# Shaping an antibody against serine--tRNA ligase

The target is a stretch of serine--tRNA ligase, the enzyme that attaches serine to its tRNA.

Target sequence: MGVVPDDVIKEKDEEIAKLIKEIGGLVAELRKVSEESQRLELINKITEKERDLRAVRQAKGRLCAVLPKVQKLW

The site is mostly helical, with exposed hydrophobic side chains flanked by charged ones and a short loop. The binder is an antibody Fv.

Starting design: VH: QVQLVQSGAEVKKPGASVKVSCKAFGYTFTDYYAHWVRQAPGQGLEWVGWINLNNGKTNYAQKFQGRVTMTRDTSISTAYMELSRLRSDDTAVYYCARFGDDGSGFGIWGQGTMVTVSS VL: DIQMTQSPSSVSASVGDRVTIACRASESVGILLNWYQQRPGKAPQLLIYAAFMLESGVPSRFSGSGSGTDFTLTINSLQPEDFATYYCQQFLSTPWTFGGGTKLEIK

Here is the predicted structure of the unmutated complex.
């Protein structure tokens, strides 16, 4: 009951990888701008993506906590 | 290939000025900012300011405002930092740095220029 | 200005050890935090940018984590070349402030 298949974990890992790549691209754009207004726009986008990344990692963590482990019972 | 080469060590008396140069190799100079960072002996790193190498606009840490001037000569791909009214606590290695191509950190550094201010 | 506090100021460790170094910002910097390694007599070298992204050419035994105000640099399976001083640096707003450094020494 409440078991989540490994395939769902893999989907979260793929979503995490995509978000990391997107964040990397936005951070790379910061190298071209040091002026405040251009930086603010990029920083806001980075902040939004980092929040999304945290949410997906938290969701993955909750799923991993309910997955059954190999155990010796009874 | 991509390289920043700085001018040699300087010994100055209090009250004098120093001008450190940073020559860029292997990339389009005006596409980047030059940043200056200093490190007093046995101490940590301190950002001094940046210069936009395309238009010459500058931003200095407030601690240095009024004493530092950053300039560049695009014809020889060289950035400069001049610090005036030197005092003994300005003794430090002065680095020029550029952002790396892959990220937002200082991925390219000059070798450093030791500036010693002594009586 | 955003103040960056590193701890510990020094750590002794042996080759093969796992070492963690902490960095705390006086206000949130999101993930705009960099880590540098500096060997004696050399310019700093960028290790990690945006809290967790490994700079090209940096060995995978280095990793970064954290967001907001609390950040960690981890070195797994310490190598002889890793004995150096490590600095964090916030990249949210000028002045770009650095932590005070953590010296990693051989035990």
């Amino acid at each position: 009951m409440g078991v989540v298949p490994d395939d769902v974990i893999k989907e979260k890992d793929e979503e995490i990888a995509k978000l990391i790549k997107e964040i990397g691209g936005l951070v790379a754009e910061l190298r071209k701008v040091s002026e405040e207004s251009q930086r603010l726009e990029l920083i806001n986008k980075i902040t939004e993506k980092e929040r999304d990344l945290r949410a997906v990692r938290q969701a993955k963590g909750r799923l991993c906590a309910v997955l059954p482990k190999v155990q010796k019972l009874w | 290939q991509v390289q920043l080469v700085q001018s040699g060590a300087e010994v100055k008396k209090p009250g004098a000025s120093v001008k450190v140069s940073c020559k860029a190799f292997g990339y389009t100079f005006t596409d980047y900012y030059a940043h200056w960072v200093r490190q007093a002996p046995g101490q940590g790193l301190e950002w001094v300011g940046w210069i936009n190498l395309n238009n010459g606009k500058t931003n200095y840490a407030q601690k240095f405002q009024g004493r530092v001037t950053m300039t560049r000569d695009t014809s020889i791909s060289t950035a400069y930092m001049e610090l005036s009214r030197l005092r003994s606590d300005d003794t430090a290695v002065y680095y020029c740095a550029r952002f790396g191509d892959d990220g937002s950190g200082f991925g390219i550094w000059g070798q450093g220029t030791m500036v010693t201010v002594s009586s | 200005d955003i103040q960056m506090t590193q701890s510990p100021s020094s750590v002794s460790a042996s080759v093969g050890d796992r070492v963690t170094i902490a960095c705390r910002a006086s206000e949130s910097v999101g993930i705009l935090l960099n880590w540098y390694q500096q060997r004696p007599g050399k310019a700093p070298q960028l290790l990690i940018y945006a809290a967790f992204m490994l700079e090209s050419g940096v060995p995978s035994r280095f990793s970064g984590s954290g967001s907001g105000t609390d950040f960690t640099l981890t070195i797994n399976s310490l190598q002889p070349e890793d004995f150096a001083t490590y600095y964090c640096q916030q990249f949210l707003s000028t002045p770009w402030t650095f932590g005070g450094g953590t010296k990693l020494e051989i035990k």

Binder residues are marked HC (heavy chain) or LC (light chain), and unmarked residues are the target's. Numbering is sequential along each chain. Initially, the LC covers the hydrophobic face around I23, V27, L30 and I43 and hydrogen-bonds to R39, while the HC meets R31 and S34. All structures and outcomes here are predictions, so real binding may differ.

## HC N55R

HC N55, in CDR-H2, makes no lasting target contact. What does arginine do here?

Predicted binding is about the same, so the starting sequence remains the working design. The longer side chain finds no steady partner either.

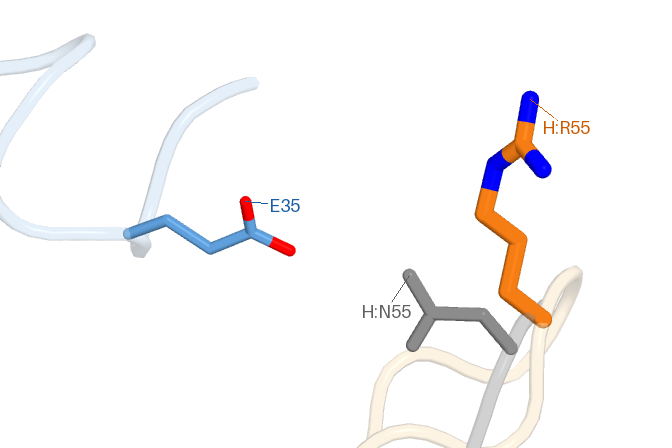
HC N55R is shown near E35, with the old side chain gray, the new one orange and target residues blue. In every panel, a dashed line is a polar contact in that particular model; only those that persist from model to model count as bonds in the text.

## HC G100E, HC D102I

In CDR-H3, HC G100 grazes R31 and HC D102 grazes A28. How do glutamate and isoleucine fare?

The mutant scores far below the working design and is dropped. It cannot be placed reliably, perhaps because the loop needs glycine's flexibility, though either change could be responsible.

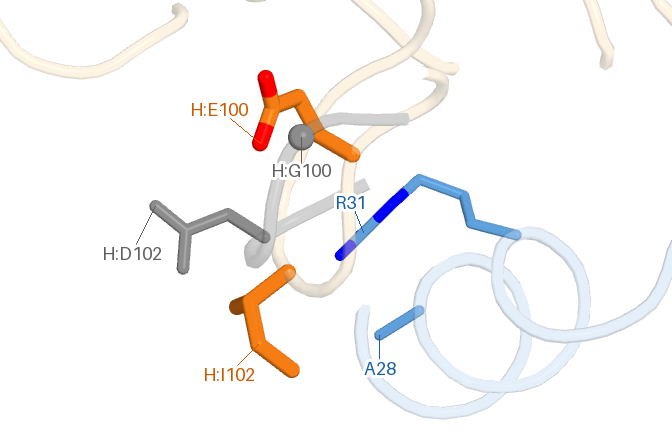
HC G100E and HC D102I appear with A28 and R31.

## HC S104L

HC S104 lightly touches V27 and L30. What happens with leucine beside these hydrophobic residues?

The change is predicted to weaken binding greatly and is discarded. No dependable pose emerges, and leucine may be too bulky for this spot.

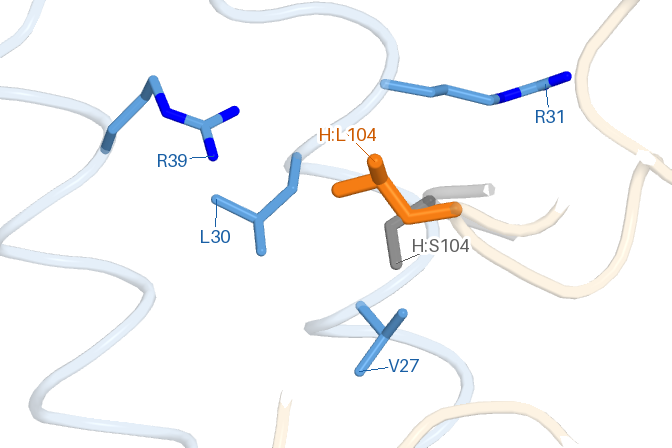
HC S104L appears with V27, L30, R31 and R39.

## HC Y33D, HC F99D, HC G103T, LC L92A

HC Y33 rests on S34 and HC F99 on R31, while HC G103 skims V27, A28 and R31. LC L92 lies against I43, its backbone hydrogen-bonded to R39. What follows from replacing all four?

The set is expected to hurt and is not kept. The pose is uncertain, though shrinking three contact residues plausibly costs packing.

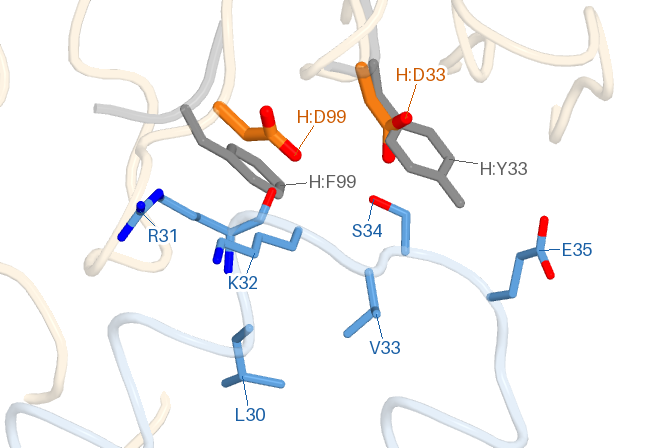
HC Y33D and HC F99D are laid onto the earlier pose, beside L30 through E35.

## HC Y33D, HC G103T, HC S104E, LC L92A

HC Y33 meets S34, HC G103 and HC S104 skim the helix around V27, and LC L92 holds R39 and I43. How does this combination compare?

It scores about level, and the working design stays. HC E104 forms a salt bridge with R39, presses on L30 and R31, and hydrogen-bonds to the R31 backbone. These gains may offset lost packing on S34 and the faint contacts of LC A92.

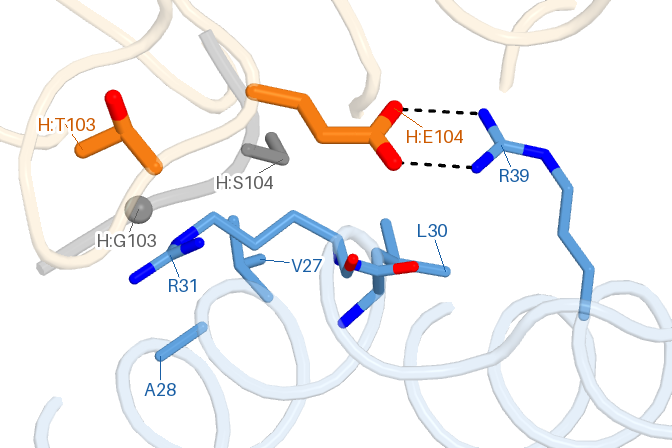
HC S104E and HC G103T appear with V27, A28, L30, R31 and R39.

## HC G100R, LC I31V

HC G100 brushes R31, and LC I31, in CDR-L1, sits against I46 and E50. What if the first grows and the second shrinks?

The pair is computed to be strongly unfavorable and is dropped. Without a trustworthy pose, repulsion from R31 and reduced packing on I46 are only possibilities.

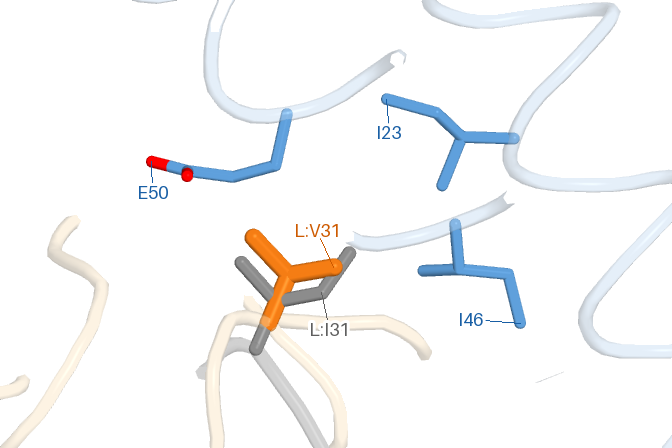
LC I31V appears with I23, I46 and E50.

## LC L92Y

LC L92, in CDR-L3, meets I43 with its side chain and R39 with its backbone. How does an aromatic ring fare?

Tyrosine is predicted to strengthen binding and enters the working design. Both contacts persist, so they do not explain the gain, although the ring may cover I43 more fully.

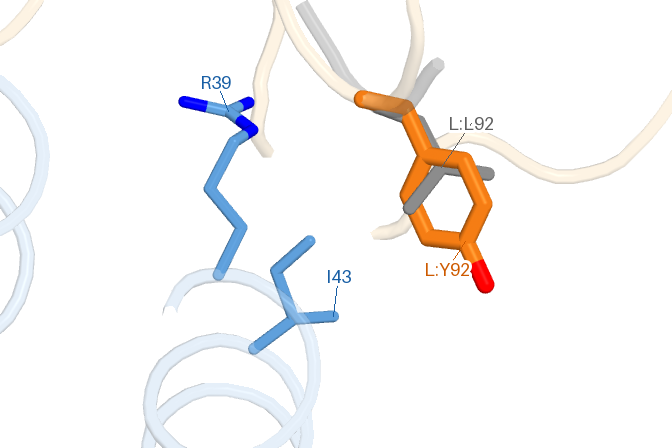
LC L92Y appears with R39 and I43.

## HC G103A, LC I31H, LC F52D

HC G103 lies near R31, LC I31 covers I46 and E50, and LC F52 faces the patch around I20 and target L53. What do alanine, histidine and aspartate bring?

They are expected to hurt badly and are discarded. The pose is unresolved, but polar replacements probably suit these hydrophobic patches poorly.

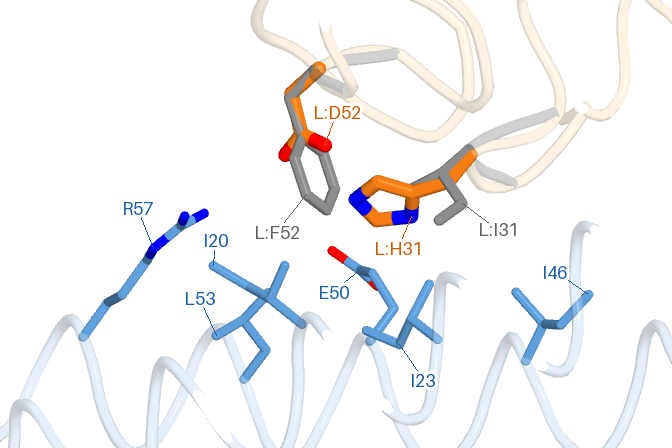
LC I31H and LC F52D are laid onto the earlier pose, near target I20, I23, I46, E50 and L53.

## HC S104E

HC S104 only skims V27 and L30. What does glutamate do by itself?

The mutant scores below the working design and is set aside. It has no reliable pose, suggesting that the earlier salt bridge to R39 depends on accompanying changes.

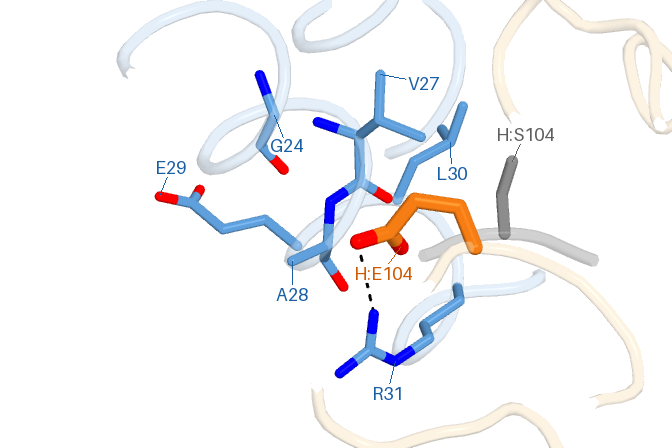
HC S104E appears with G24 and V27 through R31.

## HC F106Y

HC F106, in CDR-H3, has no steady target partner. Does adding a hydroxyl matter?

The change is predicted to diminish binding and is not adopted. Tyrosine reaches R31 and LC F91 gains V27, but HC D101 loses its hydrogen bond to R31, LC Y49 leaves V27 and LC W96 leaves R39. The rearrangement apparently costs more than it returns.

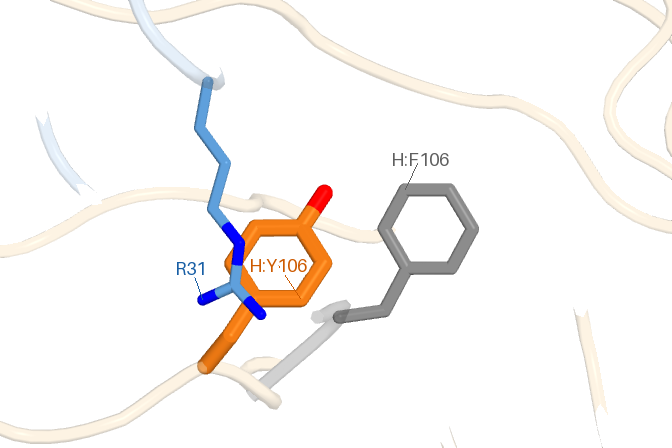
HC F106Y appears with R31, the old binder laid onto the new pose.

## HC Y33F, HC F99D

HC Y33 now contacts K32 and S34, hydrogen-bonding to the S34 backbone, and HC F99 leans on R31. How do phenylalanine and aspartate compare?

The pair is computed to be favorable and is carried forward. HC F33 keeps S34, HC D99 keeps R31 and LC F91 gains V27, though the hydrogen bonds from HC positions 33 and 101 disappear. A negative charge near R31 may help, but neither change is tested alone.

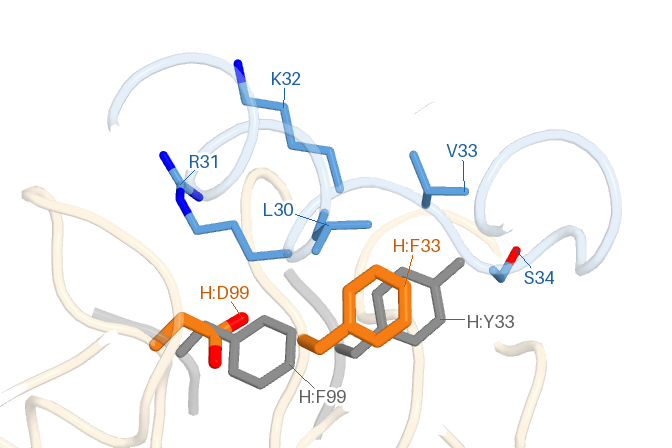
HC Y33F and HC F99D appear with L30 through S34.

## HC D31E, HC Y32L, HC D99S, LC A50Y

HC D31 grazes target R31, HC Y32 and HC D99 press against it, and LC A50 sits on V27. What comes of changing them together?

Predicted binding weakens sharply, and the mutant is dropped. Its placement is doubtful. Tyrosine may crowd V27, and serine removes a charge that complements R31.

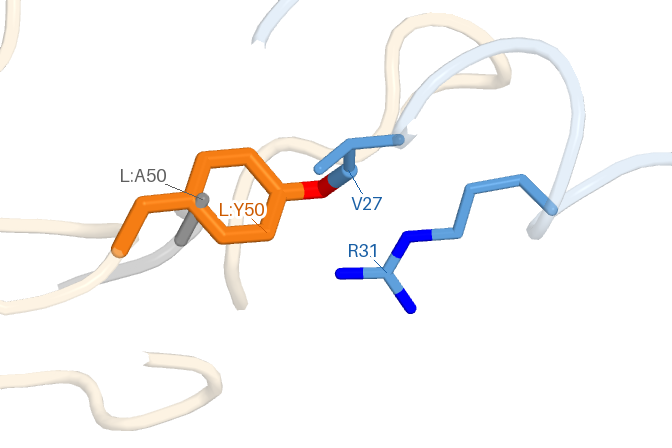
LC A50Y appears with V27 and R31.

## HC N52K, HC G103N, LC M53L

HC N52 brushes S34, HC G103 brushes A28 and R31, and LC M53 covers I20 and I23. What do lysine, asparagine and leucine do?

Together they are predicted to boost binding, giving a new working design. The new side chains touch the target only lightly, so the benefit may be indirect: HC D99 gains a salt bridge to R31, the HC D101 backbone bonds to R31 again, and LC F52 settles against target L53.

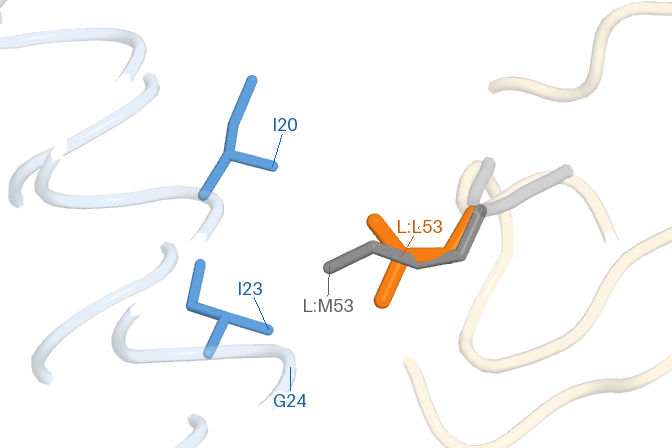
LC M53L appears with I20, I23 and G24.

## HC K52N, HC G100S, HC S104E, LC Y92A

HC K52 skims K32 and S34. The HC G100 backbone bonds to R31, HC S104 rests on R31, and LC Y92 holds R39 and I43. Where does this mutant land?

It scores far below the working design and is discarded. HC E104 bridges to R39 and HC S100 keeps the backbone bond, but LC A92 scarcely reaches its partners and HC D99 loses packing on R31. Those losses may outweigh the salt bridge.

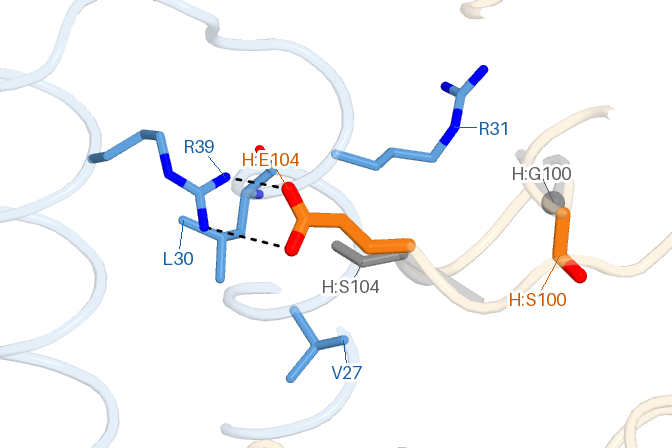
HC S104E and HC G100S appear with V27, L30, R31 and R39.

## HC F29S, HC Y32D, HC F106Y, LC G30H

Of these residues, only HC Y32 steadily contacts the target, at R31. What is the effect of replacing the group?

The changes are expected to help, and all are kept. LC H30 lies against I43 and T47 and hydrogen-bonds to T47, while the other three have no steady contact. HC D31 gains a salt bridge to K32 and HC F33 spreads onto R31 and K32, although HC G100 loses its bond to R31 and LC F91 leaves L30. Histidine is a plausible contributor, but its effect is not isolated.

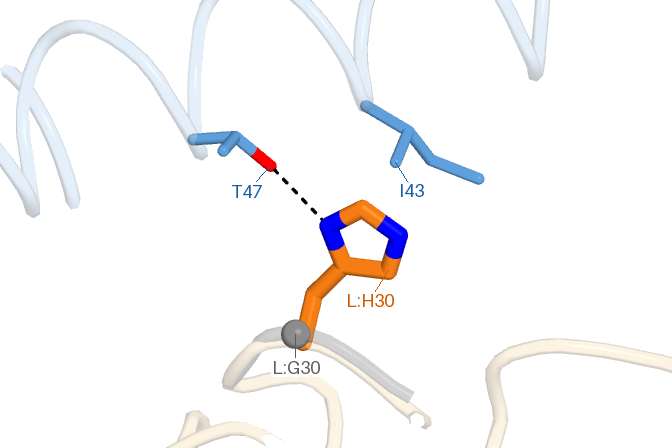
LC G30H appears with I43 and T47.

## HC D31L, HC K57T, HC G105E, LC F52V

HC D31 pairs with K32, HC K57 grazes S34, HC G105 grazes R31, and LC F52 covers I23 and target L53. How do their replacements fare?

The set is computed to be highly unfavorable and is dropped. Leucine cannot form the salt bridge, valine only brushes target L53 and R57, and LC A50 leaves V27. These losses probably outweigh new packing between LC L53 and target I20.

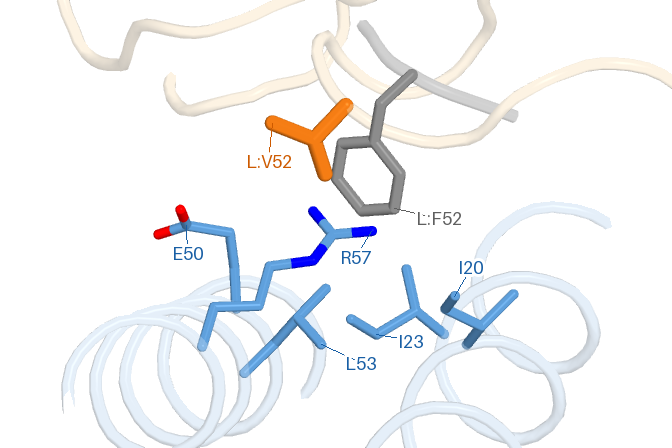
LC F52V appears with target I20, I23, E50, L53 and R57.

## HC N103L, LC F91Y

HC N103 skims G24, A28 and R31. LC F91 rests on V27, its backbone bonded to R39. What happens with leucine and tyrosine?

The pair is predicted to weaken binding and is not kept. Leucine settles on A28, while tyrosine retains the R39 bond but loses V27, possibly because its hydroxyl suits that hydrophobic spot poorly.

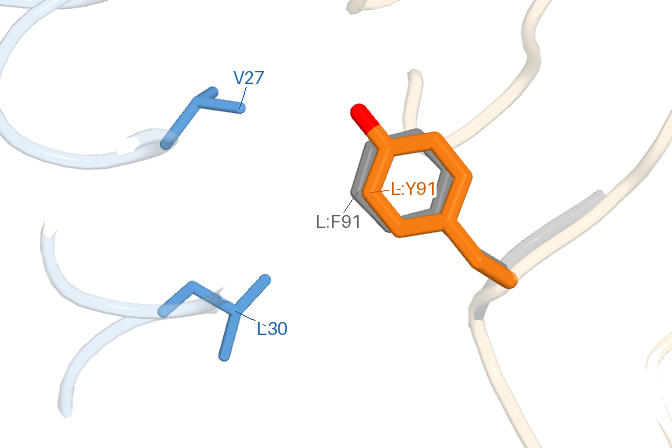
LC F91Y appears with V27 and L30.

## HC N103L

HC N103 has only glancing contact with G24, A28 and R31. What does leucine do alone?

It is computed to be roughly neutral, and the working design stands. Leucine merely grazes A28. This points to LC F91Y as the likely liability in the previous pair.

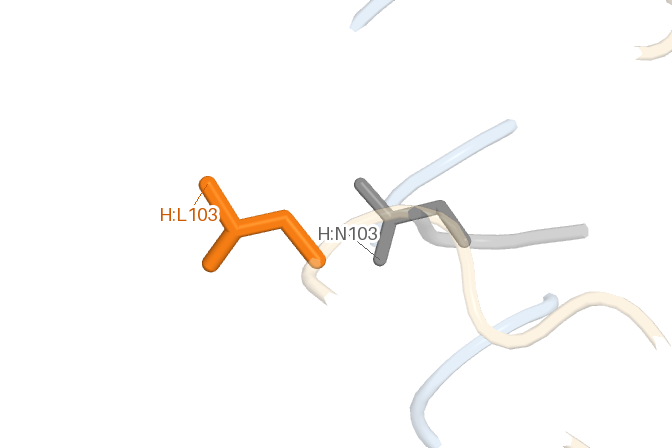
HC N103L is shown with the old binder laid onto the new pose and no target residue close enough to draw.

## The resulting design

The best design carries HC changes F29S, Y32D, Y33F, N52K, F99D, G103N and F106Y, and LC changes G30H, M53L and L92Y. It scores far above the start, with moderate confidence in its predicted interface.

Final design: VH: QVQLVQSGAEVKKPGASVKVSCKAFGYTSTDDFAHWVRQAPGQGLEWVGWIKLNNGKTNYAQKFQGRVTMTRDTSISTAYMELSRLRSDDTAVYYCARDGDDNSGYGIWGQGTMVTVSS VL: DIQMTQSPSSVSASVGDRVTIACRASESVHILLNWYQQRPGKAPQLLIYAAFLLESGVPSRFSGSGSGTDFTLTINSLQPEDFATYYCQQFYSTPWTFGGGTKLEIK

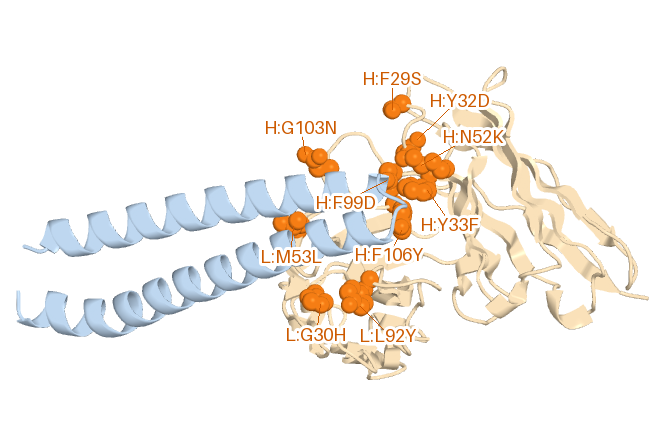
The whole complex shows the target pale blue, the binder pale orange and side chains that differ from the start as orange spheres.

## What this target wants

Along the helices, the predictions favor hydrophobic cover: LC F52 on I23 and target L53, small LC A50 and aromatic LC F91 on V27, LC I31 on I46, and LC L32 on L30 and I43. Tyrosine at LC 92, against I43, is the only change predicted to help by itself. The backbones of LC 91 and LC 92 hold R39, and LC H30 adds a hydrogen bond to T47.

Near the loop, they favor acidic partners for basic residues, with HC D99 facing R31 and HC D31 facing K32, and the rings of HC F33 and HC W50 against S34.

They disfavor leucine or glutamate alone at HC 104, and probably tyrosine at LC 91. Mutants replacing HC G100, LC I31, LC A50 or LC F52 all score far lower, though always alongside other changes. A new contact is a poor guide on its own, because others may be lost as it forms.